The target is small ribosomal subunit protein uS15 from Dehalococcoides mccartyi.

Target sequence: MDKQEKSLIINEFKKSENDTGSTEVQVALLTARIHQLTTHMIANKHDFHTKRSLLTLVGRRRRLLSYMRNNNGAGYQELIANLGLRK

Starting minibinder sequence: MSEKEIEEKIEKISKEAFDALVELVLAQIRYDSDPENEEANEKALKKAQENLIKELRKLSREDRKIYLLQIRKFAGDFGALREVYEELKNQ

This is the structural model for those sequences.
Amino acid sequence: MDKQEKSLIINEFKKSENDTGSTEVQVALLTARIHQLTTHMIANKHDFHTKRSLLTLVGRRRRLLSYMRNNNGAGYQELIANLGLRK
Amino acid sequence: MSEKEIEEKIEKISKEAFDALVELVLAQIRYDSDPENEEANEKALKKAQENLIKELRKLSREDRKIYLLQIRKFAGDFGALREVYEELKNQ
């Protein structure tokens, strides 16, 4: 994921002008990386390194989402709607 | 056992179980991200779940325990993976 894609995601999900690392931003960045890896896996079905990376990123995103659901339910619902995620 | 050690071992234990785990994760991602096709995606999720259980039952008790440690990382947030963990944790 290049610098411009990262900056666009940060600007869309930041909670303030100085926010580059909030949970919302981190989940959004992980979602973009997960989609990139999924696309790569369709093209490279035998890449075990990519499969391992996918599991790591999905685990990190799920932990962050669980944290949000437990601590900021309204923010969680807004974030999953904005990212097109269910539940 | 560390997360890195677990990740290294599951690939070596069984390619079939590893592929089944990845496929269930992909099915969950699709289910979560494509609500317009809920019924089809739920069927795919259940099938991937059944396949993972099948592959894990082929493993020795010791090897299955290692896989369950990896699955546990996701269990709180992945309903289908939590169900696999609950089904097999005492076997």

All structures and binding outcomes described here are computational predictions, not experimental measurements.

The first mutant changes the binder's phenylalanine 18 to tryptophan, serine 33 to glutamine and proline 35 to tyrosine. Its complex is predicted to be about as tight as that of the starting design, which remains the baseline. Trp18, on helix 2, keeps the packing against target Phe48, Lys51 and Leu55 and adds Arg52. Binder positions 33 and 35 only graze the target, before and after.

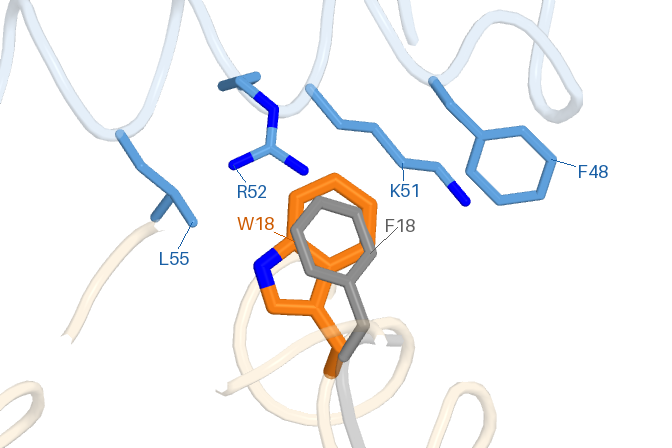
Phenylalanine 18 to tryptophan, with the old side chain gray, the new one orange, and target Phe48, Lys51, Arg52 and Leu55 blue. Each close-up shows one of several predicted models, with close polar atoms joined by dashes; a bond that most other predictions lack is treated as absent in the text.

After changing lysine 15 to serine, phenylalanine 18 to methionine and glutamine 70 to tyrosine, predicted binding is about the same. Ser15 loses target Phe48 and Met18 loses target Leu55. The pose shifts, however, and binder Tyr70 and Leu21 settle against Leu55, perhaps compensating.

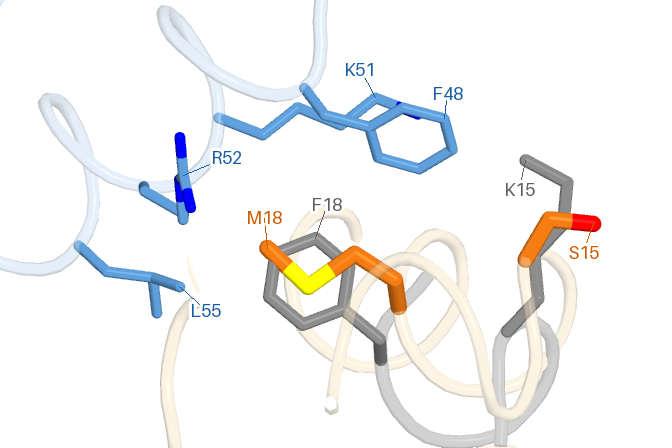
Phenylalanine 18 to methionine and lysine 15 to serine, with target Phe48, Lys51, Arg52 and Leu55.

With glutamate 7 changed to glutamine and aspartate 77 to glutamate, the binder is expected to associate more readily, and this mutant becomes the baseline. Gln7, on helix 1, keeps the hydrogen bond to target Thr56 and adds one to the backbone of Arg52. Loop residue 77 trades a salt bridge with target Arg69 for glancing contacts around Arg61 and Leu65. Either change could be responsible.

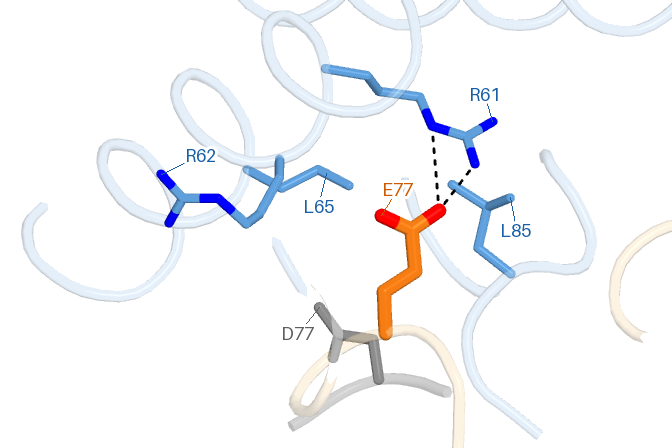
Aspartate 77 to glutamate, with target Arg61, Arg62, Leu65 and Leu85 and the old binder overlaid on the new pose.

For aspartate 19 to alanine with phenylalanine 78 to leucine, the prediction is a loss of affinity. Alanine cannot keep the salt bridge to target Lys51, and the smaller leucine no longer reaches target Val58 from its loop. Both losses may contribute.

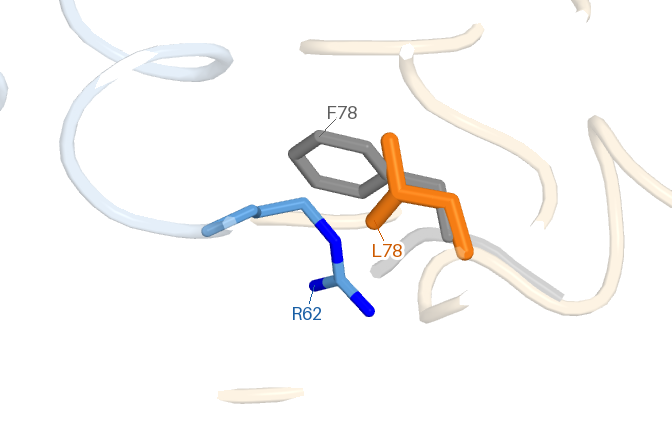
Phenylalanine 78 to leucine, with target Arg62 and the old binder overlaid on the new pose.

The binder is next modified by changing lysine 73 to arginine, and its computed affinity holds steady. Both residues make a backbone hydrogen bond from helix 4 to target Arg62. Arginine loses the packing there and keeps a positive charge near target Arg63, so it seems no better suited to this basic patch.

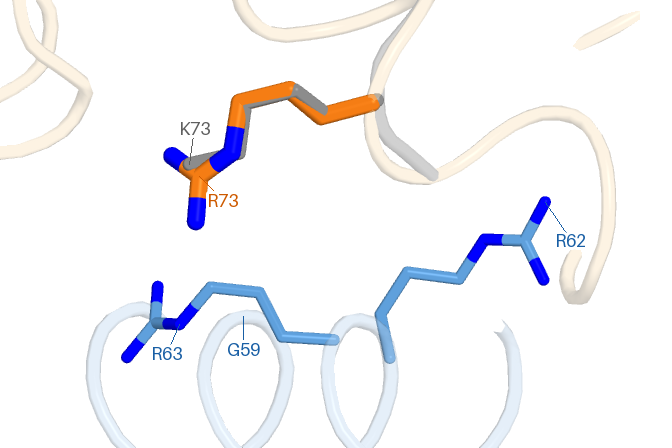
Lysine 73 to arginine, with target Gly59, Arg62 and Arg63.

Changing glutamate 3 to aspartate has no net effect on modelled binding. On helix 1, Glu3 forms salt bridges with target Arg62 and Arg63, whereas the shorter aspartate pairs only with Arg63. Keeping an acid here may matter more than its reach.

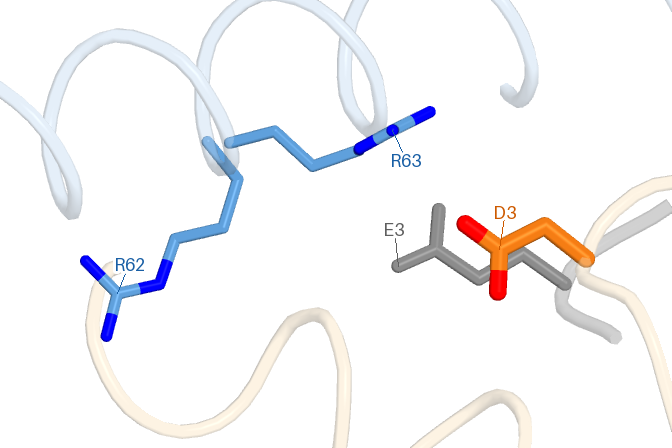
Glutamate 3 to aspartate, with target Arg62 and Arg63.

The mutant combining valine 22 to aspartate and glutamate 77 to aspartate is predicted to form a looser complex. Asp22, on helix 2, gains a salt bridge to target Lys51 but loses Leu55, while Asp77 makes no lasting contact. The pose shifts, and binder Gln7 loses its hydrogen bonds. A charge beside the nonpolar Leu55 is a plausible cause, though it is not tested alone.

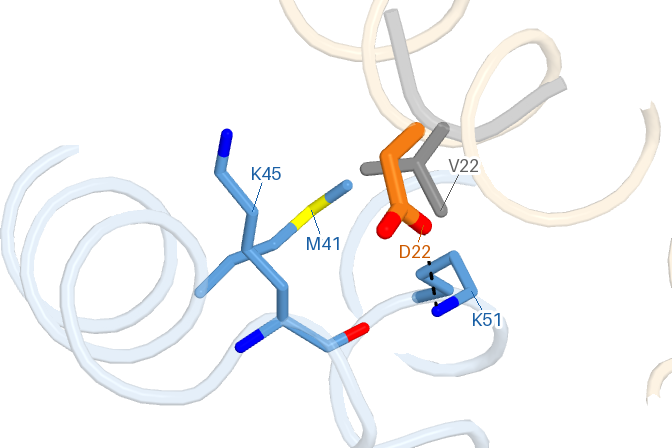
Valine 22 to aspartate, with target Met41, Lys45 and Lys51 and the old binder overlaid on the new pose.

After changing phenylalanine 18 to valine, isoleucine 29 to valine and lysine 73 to methionine, predicted binding is far weaker. Val18 retains target Phe48 but loses Lys51 and Leu55. Val29 rests against target Ile34, and Met73 keeps the backbone hydrogen bond to target Arg62 without the packing. Losing the large ring is a likely cause, but the effects cannot be separated.

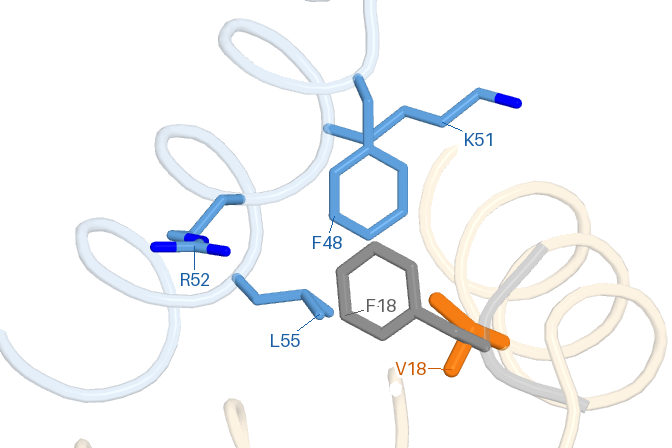
Phenylalanine 18 to valine, with target Phe48, Lys51, Arg52 and Leu55.

With glutamate 3 changed to lysine, glutamine 7 to phenylalanine and glutamate 77 to lysine, the binder is expected to associate less readily. Lys3 replaces salt bridges with a like charge near target Arg63, and Lys77 has no stable contact. Phe7 exchanges hydrogen bonds for packing against target Arg52, Leu55 and Thr56. Reversing charges opposite an arginine-rich surface probably contributes.

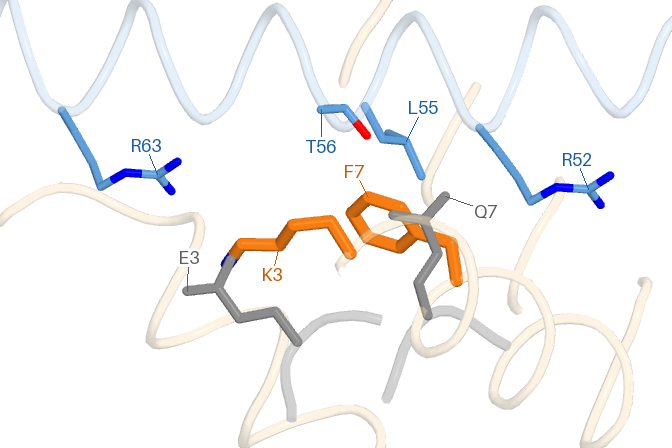
Glutamine 7 to phenylalanine and glutamate 3 to lysine, with target Arg52, Leu55, Thr56 and Arg63 and the old binder overlaid on the new pose.

For glutamate 3 to leucine, tyrosine 31 to tryptophan and glycine 76 to lysine, the prediction is a large loss of affinity. Leu3 lies against target Thr56, giving up the salt bridges, and binder Lys73 loses its hold on target Arg62. Trp31 gains packing and a backbone hydrogen bond with target Arg86, apparently too little to compensate. Position 76 stays clear of the target, so contacts cannot reveal its role.

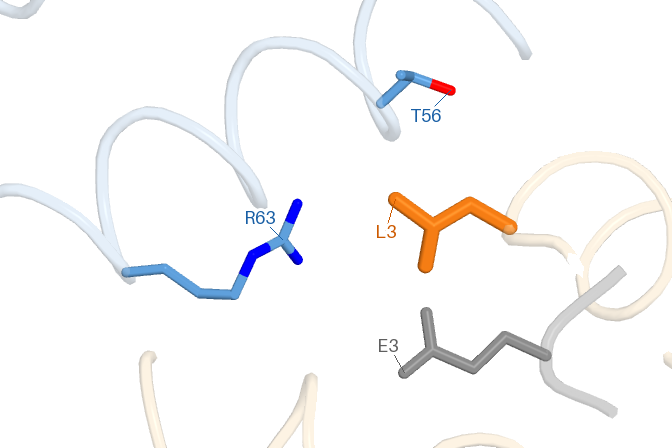
Glutamate 3 to leucine, with target Thr56 and Arg63 and the old binder overlaid on the new pose.

When the only change is phenylalanine 18 to methionine, computed affinity falls sharply. No reliable pose emerges, so the new contacts are unknown. A flexible methionine presumably substitutes poorly for a ring spanning target Phe48, Lys51 and Leu55. Its earlier tolerance may reflect a different background, in which binder Tyr70 helps cover Leu55.

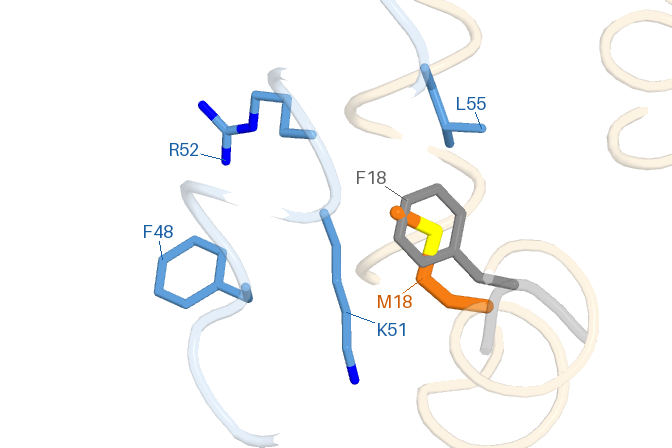
Phenylalanine 18 to methionine, with target Phe48, Lys51, Arg52 and Leu55.

Changing lysine 73 to leucine enhances modelled binding, and this mutant becomes the baseline. Leu73 still lies against target Arg62, although the backbone hydrogen bond disappears. The likely benefit is packing without a positive charge beside the target's arginines. The earlier methionine also removes the charge, but lacks this packing and comes with other changes.

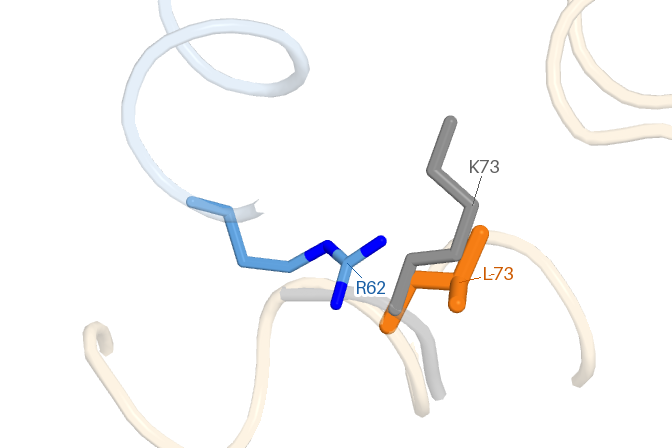
Lysine 73 to leucine, with target Arg62.

The mutant combining glutamate 23 to isoleucine, leucine 26 to methionine and arginine 30 to methionine is predicted to form a tighter complex, and all three changes enter the baseline. Met26 keeps target Thr38 and Met41 while exchanging Leu54 for Ile42. Met30 keeps target Ile42 and adds Thr38, and binder Ile29 settles against target Ile34. Helix 2 thus seems to fit this largely nonpolar face better, though no single change can be credited. Position 23 has no lasting contact in either form.

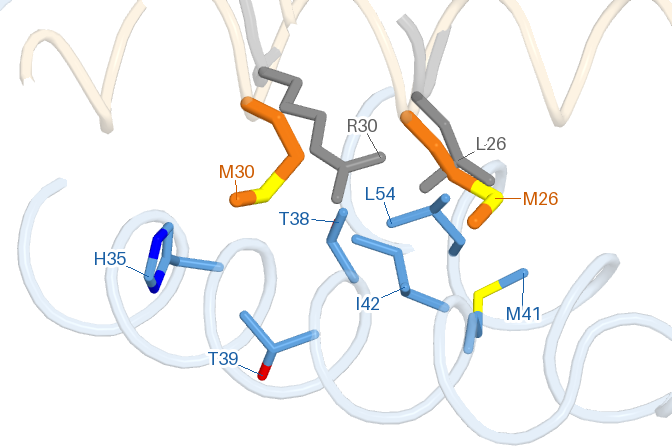
Leucine 26 to methionine and arginine 30 to methionine, with target His35, Thr38, Thr39, Met41, Ile42 and Leu54.

After changing lysine 15 to leucine, phenylalanine 74 to arginine and glutamate 77 to methionine, predicted binding is far weaker. Arg74, on helix 4, gains hydrogen bonds with target Thr56 and Gly59 but leaves Val58. Met77 forfeits the salt bridge to target Arg61 and the packing against Leu65 that Glu77 makes in this baseline. Leu15 only brushes target Phe48. Lost nonpolar contact and lost charge pairing may both matter.

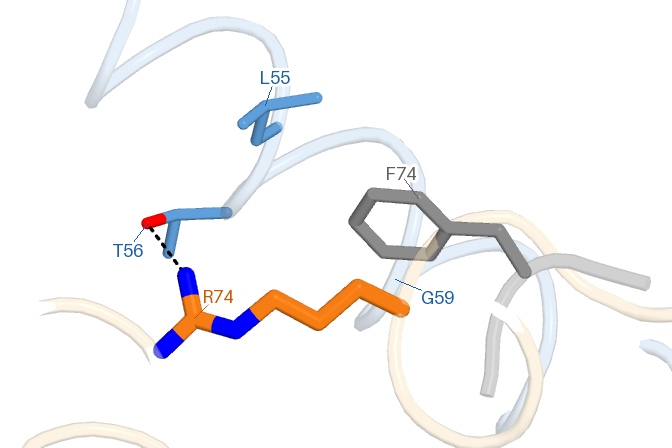
Phenylalanine 74 to arginine, with target Leu55, Thr56 and Gly59 and the old binder overlaid on the new pose.

With glutamate 3 changed to arginine, valine 22 to serine and phenylalanine 74 to leucine, the binder is expected to associate less readily. Arg3 faces target Arg63 with a like charge in place of salt bridges, and Ser22 loses target Leu55. Leu74 keeps target Val58 and exchanges Gly59 for Leu55, so the first two changes look the likelier causes.

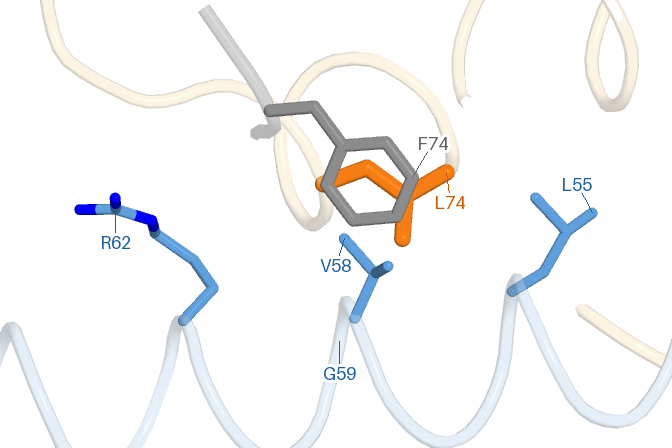
Phenylalanine 74 to leucine, with target Leu55, Val58, Gly59 and Arg62.

For phenylalanine 18 to tryptophan, valine 22 to tryptophan and glutamate 77 to glutamine, the prediction is a large loss of affinity. There is no trustworthy pose to explain it. Since Trp18 is tolerated in the first mutant, suspicion falls on crowding by a second tryptophan near target Lys51 and Leu55, or on removal of the charge that pairs with target Arg61.

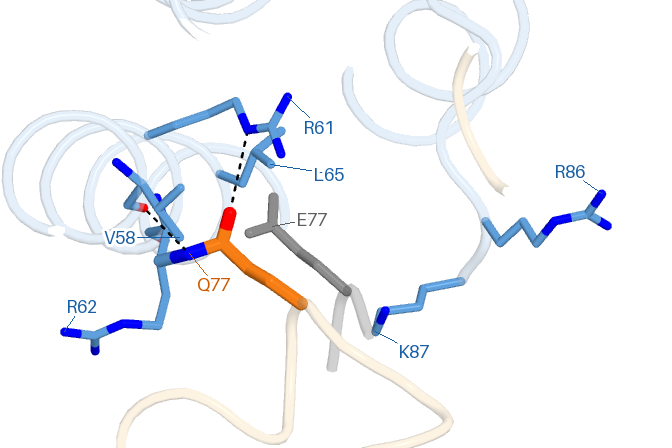
Glutamate 77 to glutamine, with target Val58, Arg61, Arg62, Leu65, Arg86 and Lys87.

The best design overall carries Gln7, Ile23, Met26, Met30, Leu73 and Glu77, and is predicted to bind far more strongly than the starting design, with a confidently modelled interface.

Its sequence is: MSEKEIQEKIEKISKEAFDALVILVMAQIMYDSDPENEEANEKALKKAQENLIKELRKLSREDRKIYLLQIRLFAGEFGALREVYEELKNQ

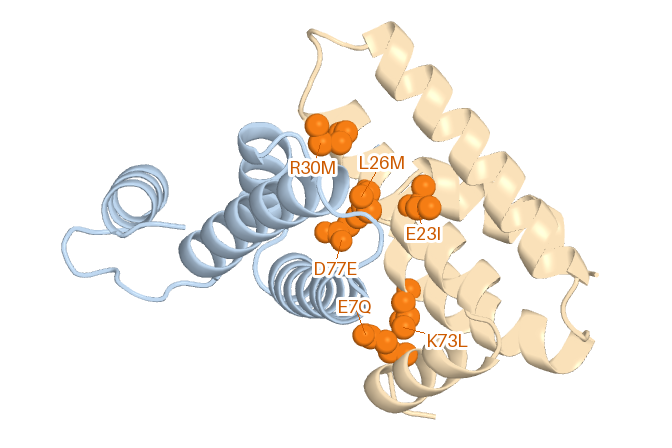
The whole final complex, with the target pale blue, the binder pale orange and side chains that differ from the start as orange spheres.

Against this target, the predictions favor a nonpolar core bordered by acidic and hydrogen-bonding residues. The clearest preference is for an aromatic ring at binder position 18, across target Phe48, Lys51 and Leu55. Combined changes also support a compact nonpolar residue at 22 against target Leu55, phenylalanines at 74 and 78 against target Val58, and methionines at 26 and 30 over target Thr38 and Ile42. At binder position 73, leucine is preferred to a basic residue beside target Arg62.

Around that core, the favored design pairs binder Glu3 with target Arg62 and Arg63, and likewise Glu11 with Arg52, Asp19 with Lys51 and Glu77 with Arg61. Binder Gln7 forms hydrogen bonds to target Thr56 and the Arg52 backbone. The predictions discourage removing the ring at 18 and, with less certainty about individual changes, stripping the binder's acids at 3, 19 or 77, placing polar or very bulky residues at 22, or introducing a positive charge at 74.